# A nanobody against an archaeal esterase

One aspartate, in a loop of an archaeal esterase, draws hydrogen bonds from a whole stretch of the starting nanobody's CDR2 loop. Beside it, the nanobody's CDR3 lays hydrophobic side chains against the target's helices. All structures and outcomes described here come from computation, and none has been measured in the laboratory.

Target sequence: MQKAFIFHGTGAGQYDHWFPDIKQKLEEEGIEVAVPEFPTPKAQNLNNWLQVLEHEGLQIDEETVLIGHSTGAVFILNVLERLDFEIKAVFLISGFTGPLNDERFDPLNKTFAEREFDFESIKASAAEIYVFHSGSDPYVPLEKAGELVEDLDANFELVANAGHFNTESGYIEFPELWKKLQKYLE

Starting nanobody: QVQLQESGGGLVQAGGSLRLSCAASGRTFSIYSMGWFRKAPGKEREFVAAIKLRSGRTYYADSVKGRFAFSRDNAKNTVYLQMNSLKPEDTAVYYCVATDRLLSFYYSPEEYDYWGQGTQVTVSS

Numbering runs sequentially along each chain and follows no antibody scheme. The aspartate is the target's Asp84, and the starting nanobody serves as the current lead until a variant outperforms it.

## CDR3 and its CDR2 neighbours

What happens when the binder's CDR3 takes Leu103 to Trp and Ser104 to Gln? Predicted binding is greatly reduced. Leu103 nestles against target Leu50, Leu53 and Glu54, with backbone hydrogen bonds to Glu54 and Arg82, while binder Ser104 only grazes Arg82. The variant cannot be placed reliably. Tryptophan may be too bulky here, though either substitution could be responsible.

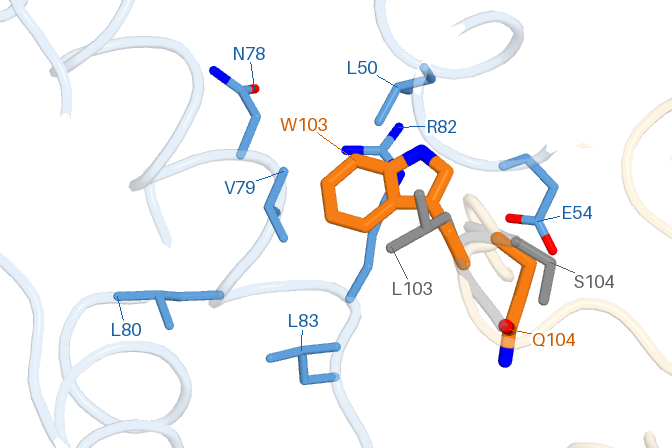
Leu103 to Trp and Ser104 to Gln on the earlier pose near target Leu50, Glu54 and Arg82, with old side chains gray, new ones orange and target residues blue. These views use one predicted model apiece and draw its polar contacts as dashes; the text counts only contacts that most of the models share.

How does the binder fare with Arg57 to Ser in CDR2 and Leu102 to Ser in CDR3? The pair is predicted to be severely damaging. Arg57 hydrogen-bonds to the backbone of target Leu83, and Leu102 rests on target Leu83 and Phe85. No dependable pose emerges, but serine is probably too short for either job.

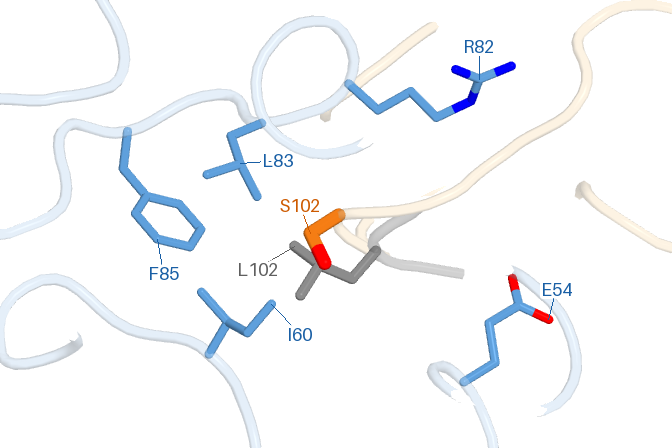
Leu102 to Ser beside target Glu54, Leu83 and Phe85.

What follows from Arg101 to Ser and Leu103 to Ile in CDR3? Together they are predicted to weaken binding. Arg101 merely brushes target Glu54, so suspicion falls on position 103, where isoleucine branches closer to the backbone than leucine. That remains an inference, since the substitutions are paired and the new pose is uncertain.

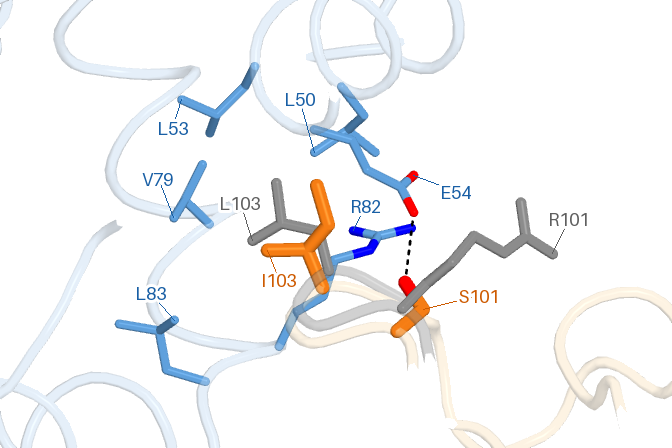
Arg101 to Ser and Leu103 to Ile with target Leu50, Leu53 and Glu54.

What does Phe105 to Lys do in CDR3? It reduces predicted binding. The ring lies against target Glu81 and Arg82, whose side chains offer nonpolar stems despite their charged tips. A flexible, charged lysine may cover that surface less well, although its contacts cannot be assigned with confidence.

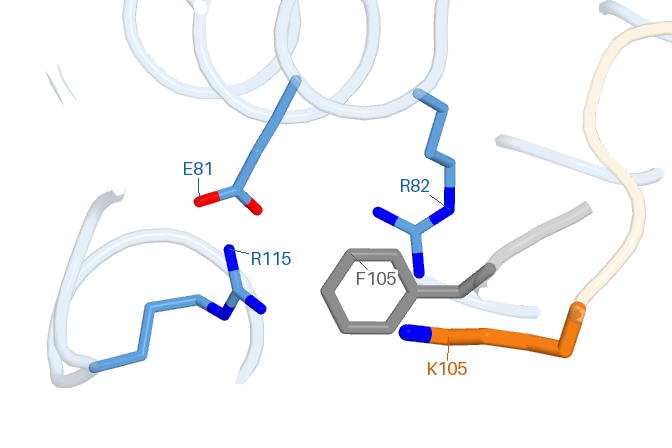
Phe105 to Lys among target Glu81, Arg82 and Arg115.

And Ser104 to Leu, next door on the binder? This substitution is predicted to be damaging. Serine has little contact with target Arg82 to lose, and the variant has no trustworthy placement, so the contacts do not explain the result.

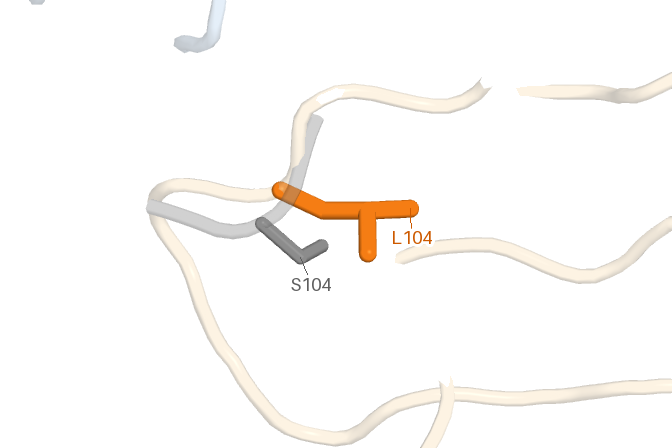
Ser104 to Leu, with no target residue near enough to draw.

How does CDR2 respond to Leu53 to Glu with Ser55 to Asn? Predicted binding falls. Both original residues hydrogen-bond to target Asp84 through their backbones, and Ser55 also uses its hydroxyl. The new pose is unresolved, but glutamate might repel the aspartate, or asparagine might disturb the hydrogen bonding.

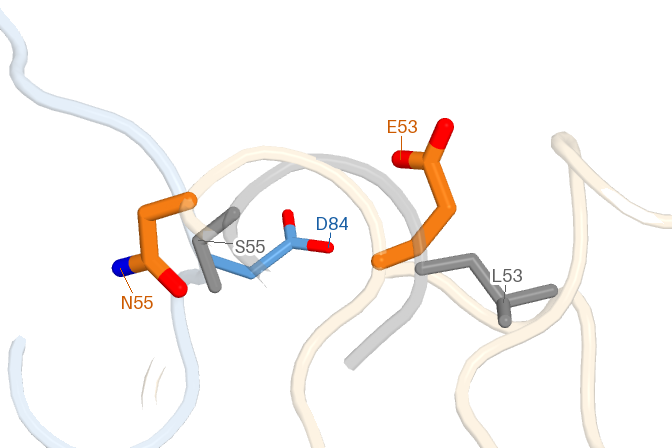
Leu53 to Glu and Ser55 to Asn around target Asp84.

## CDR3 against the hydrophobic patch

What is the effect of Leu102 to Met in the binder? It is predicted to strengthen binding, and the variant becomes the current lead. Methionine keeps the packing against target Leu83 and Phe85 but gives up a backbone hydrogen bond to Glu54, while binder Leu103 gains contact with target Arg82. An unbranched, flexible side chain may let the loop settle more comfortably.

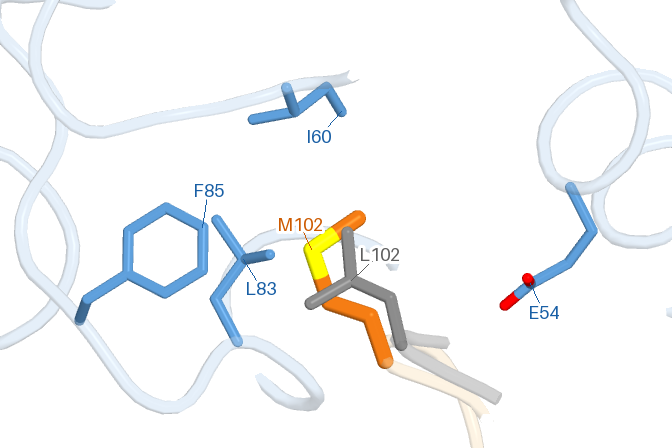
Leu102 to Met near target Glu54, Ile60, Leu83 and Phe85.

With Met102 in place, what comes of binder Leu103 to Val? Predicted binding drops sharply. Leucine spans target Leu50, Leu53, Glu54 and Arg82, whereas the valine variant finds no convincing pose. Valine is shorter and branches earlier, which suggests that this position needs reach and shape as well as hydrophobicity.

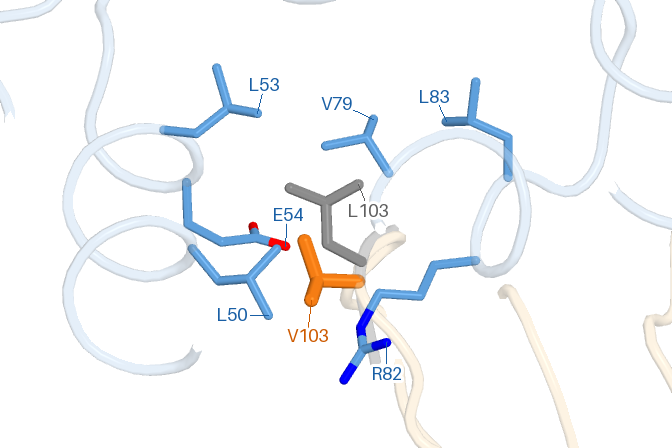
Leu103 to Val on the earlier pose, facing target Leu50, Leu53, Glu54 and Arg82.

How does Ser104 to Trp in CDR3 compare with the current lead? It is predicted to weaken binding. Like serine, tryptophan only skims target Arg82, but the binder shifts. Its Leu103 loses the backbone hydrogen bonds to target Glu54 and Arg82, along with the packing against Arg82. Taken with the leucine result at 104, this suggests that a small polar residue helps position the loop.

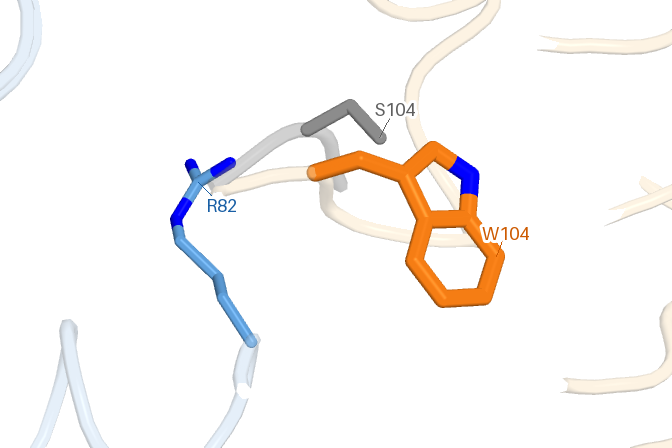
Ser104 to Trp next to target Arg82.

## The acidic loops and adjoining helices

What results from Arg54 to Asn and Arg57 to His in CDR2? The combination is predicted to weaken binding greatly. Arg54 forms a salt bridge with target Glu62 and lies along Asp84 and Phe85, while Arg57 reaches the backbones of target Leu83 and Ser121. The replacements are shorter and largely uncharged, so they probably cannot maintain those links, though their placement is uncertain.

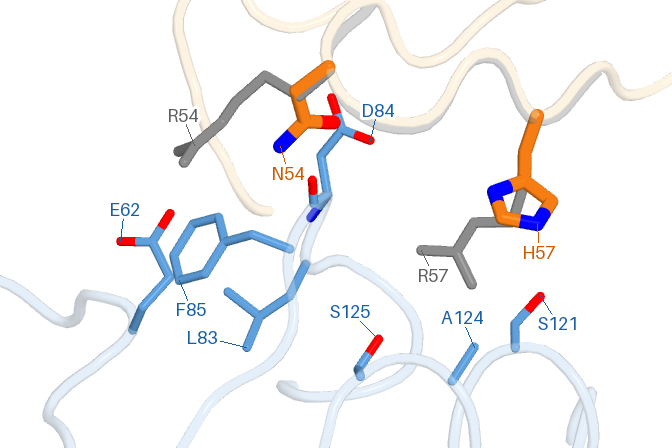
Arg54 to Asn and Arg57 to His on the earlier pose, with target Glu62, Leu83, Asp84 and Ser121.

What if the binder instead carries Arg54 to Lys and Arg101 to Gln? Predicted binding is reduced. Lys54 preserves the arginine's contacts, and Gln101 hydrogen-bonds to target Gln51 and leans on Glu54. Binder Met102 gains a backbone hydrogen bond to that glutamate, while binder Leu103 stops packing against target Arg82. The contacts do not clearly explain this round, a reminder that added hydrogen bonds need not improve a design.

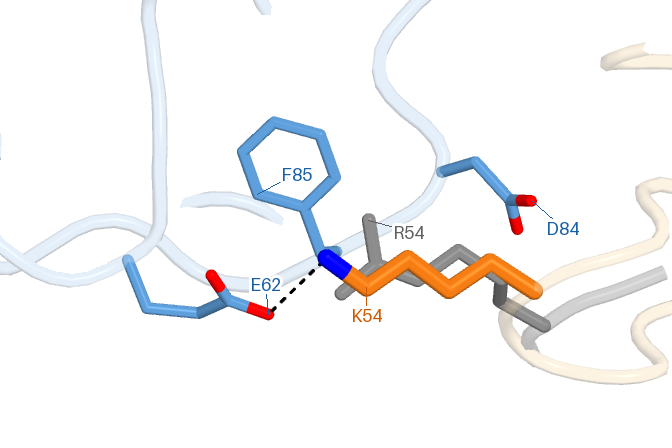
Arg54 to Lys beside target Glu62, Asp84 and Phe85.

How does CDR3 take Leu103 to Lys? The substitution is predicted to be highly damaging. Although target Glu54 is close by, the variant has no reliable pose. A likely cost is forcing a charge against target Leu50 and Leu53, where the binder's leucine makes nonpolar contact.

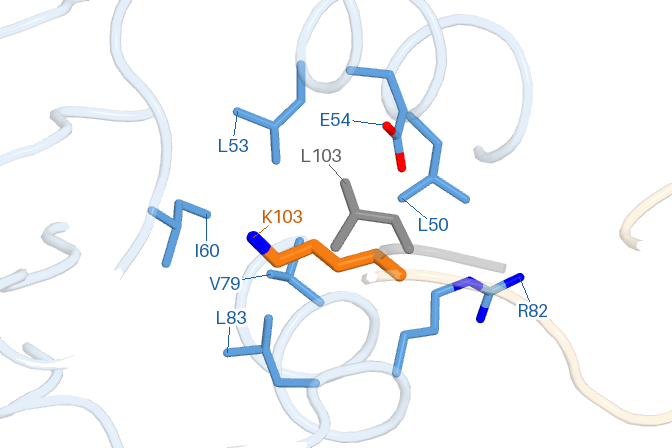
Leu103 to Lys on the earlier pose, among target Leu50, Leu53, Glu54 and Arg82.

What do Ser55 to Lys and Tyr59 to Trp do in CDR2? They are predicted to be advantageous, and both join Met102 in the current lead. Lys55 trades serine's side-chain hydrogen bond to target Asp84 for a salt bridge with Glu62 and packing against Phe85. Trp59 hydrogen-bonds to target Ser121, which tyrosine scarcely reaches.

Nearby, binder Gly56 gains a backbone hydrogen bond to target Asp84 as binder Leu53 loses one, and Arg57 adds contacts with target Asp84 and Ala124. Binder Arg54 and Met102 stop packing against target Asp84 and Leu83, respectively. Extra positive charge plausibly suits this acidic patch, but neither substitution can be credited alone.

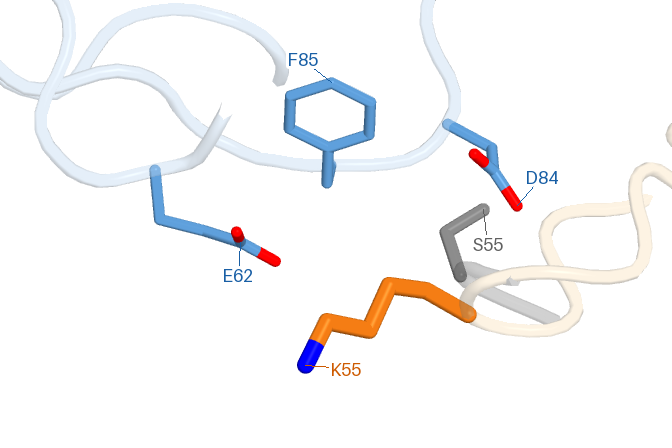
Ser55 to Lys with target Glu62, Asp84 and Phe85, the old binder overlaid on the new pose.

## CDR3 around target Glu81 and Arg82

Where do Met102 to Leu and Phe105 to Pro leave the binder? Predicted binding is far below that of the current lead. Leu102 recovers its backbone hydrogen bond to target Glu54 and touches Leu83 in place of Phe85. Pro105 still meets target Arg82 but loses Glu81. Since leucine at 102 carries a smaller penalty in the earlier comparison, the small, rigid proline is the likelier culprit, though it is not tested alone.

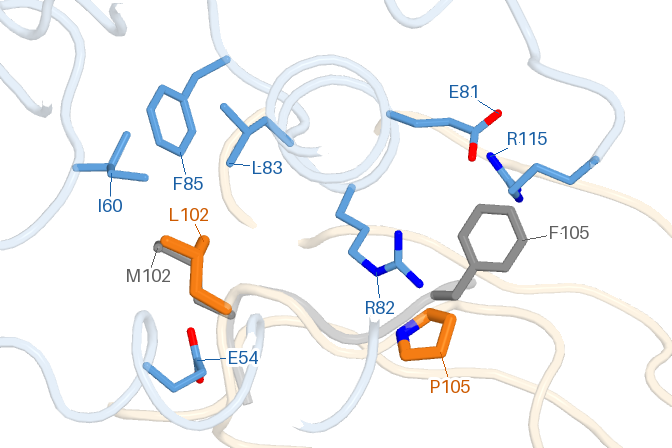
Met102 to Leu and Phe105 to Pro near target Glu81, Arg82, Leu83 and Phe85.

How does Phe105 to Lys behave in the current lead? Here it is predicted to weaken binding severely. Lysine forms a salt bridge with target Glu81, and binder Met102 gains a backbone hydrogen bond to target Glu54. However, the new charge sits close to target Arg82 and Arg115. Repulsion and the loss of the ring probably outweigh the gains, consistent with the earlier lysine round at this position.

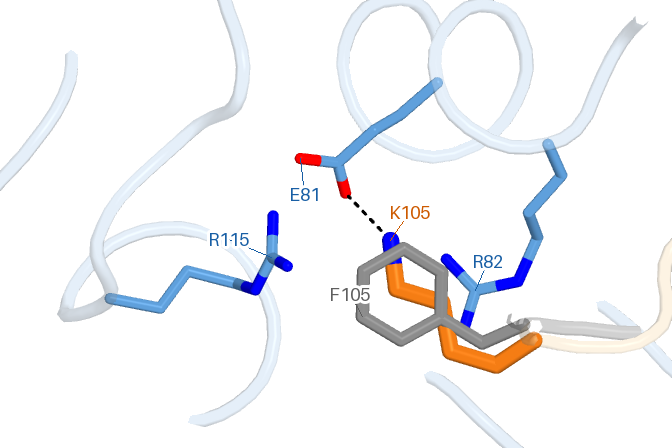
Phe105 to Lys facing target Glu81, Arg82 and Arg115.

What about Tyr106 to Arg, one step along CDR3? Predicted binding is improved, and the substitution enters the current lead. Tyrosine's hydrogen bond to target Asp118 becomes a salt bridge, and arginine also hydrogen-bonds to the backbone of target Glu81. These links appear to outweigh the hydrogen bonds lost between binder Arg57 and target Ser121, and between binder Leu103 and target Glu54.

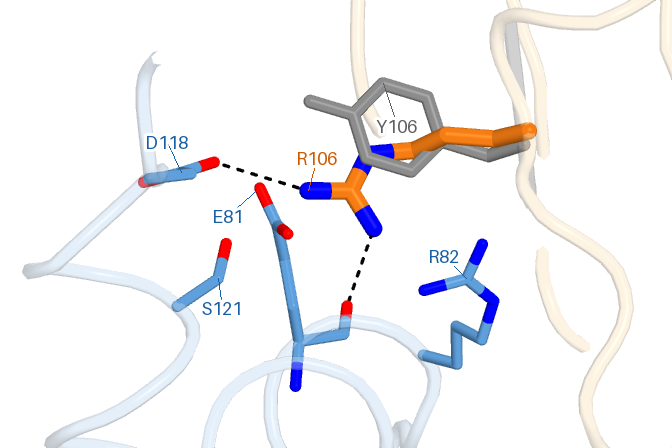
Tyr106 to Arg with target Glu81, Arg82, Asp118 and Ser121.

## The whole interface

The best design combines Ser55 to Lys, Tyr59 to Trp, Leu102 to Met and Tyr106 to Arg. Its predicted binding is greatly improved over the start, and its interface is modelled with moderate confidence.

Final nanobody: QVQLQESGGGLVQAGGSLRLSCAASGRTFSIYSMGWFRKAPGKEREFVAAIKLRKGRTWYADSVKGRFAFSRDNAKNTVYLQMNSLKPEDTAVYYCVATDRMLSFRYSPEEYDYWGQGTQVTVSS

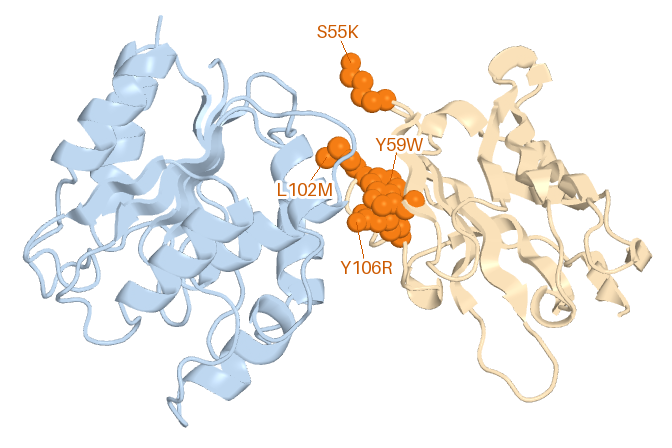
The final complex, with the target pale blue, the binder pale orange and side chains that differ from the start as orange spheres.

In CDR3, the predictions favor a closely fitted hydrophobic core: Met102 against target Phe85, Leu103 against target Leu50 and Leu53, and aromatic Phe105 across target Glu81 and Arg82. Small, polar Ser104 is preferred within this stretch, despite making little contact itself.

Around that core, they favor long, positive side chains that reach acids or backbone oxygens. Binder Arg54 and Lys55 pair with target Glu62, Arg106 pairs with target Asp118, and Arg57 reaches the backbone of target Leu83 and Ala124. The CDR2 backbone holds target Asp84, and Trp59, tested only alongside Lys55, hydrogen-bonds to target Ser121.

The predictions argue against shortening or charging binder position 103, placing a bulky hydrophobic residue at 104, or putting lysine at 105 beside the target's arginines. Paired substitutions also suggest avoiding proline at 105, shorter replacements for the CDR2 arginines, and an added acid near target Asp84.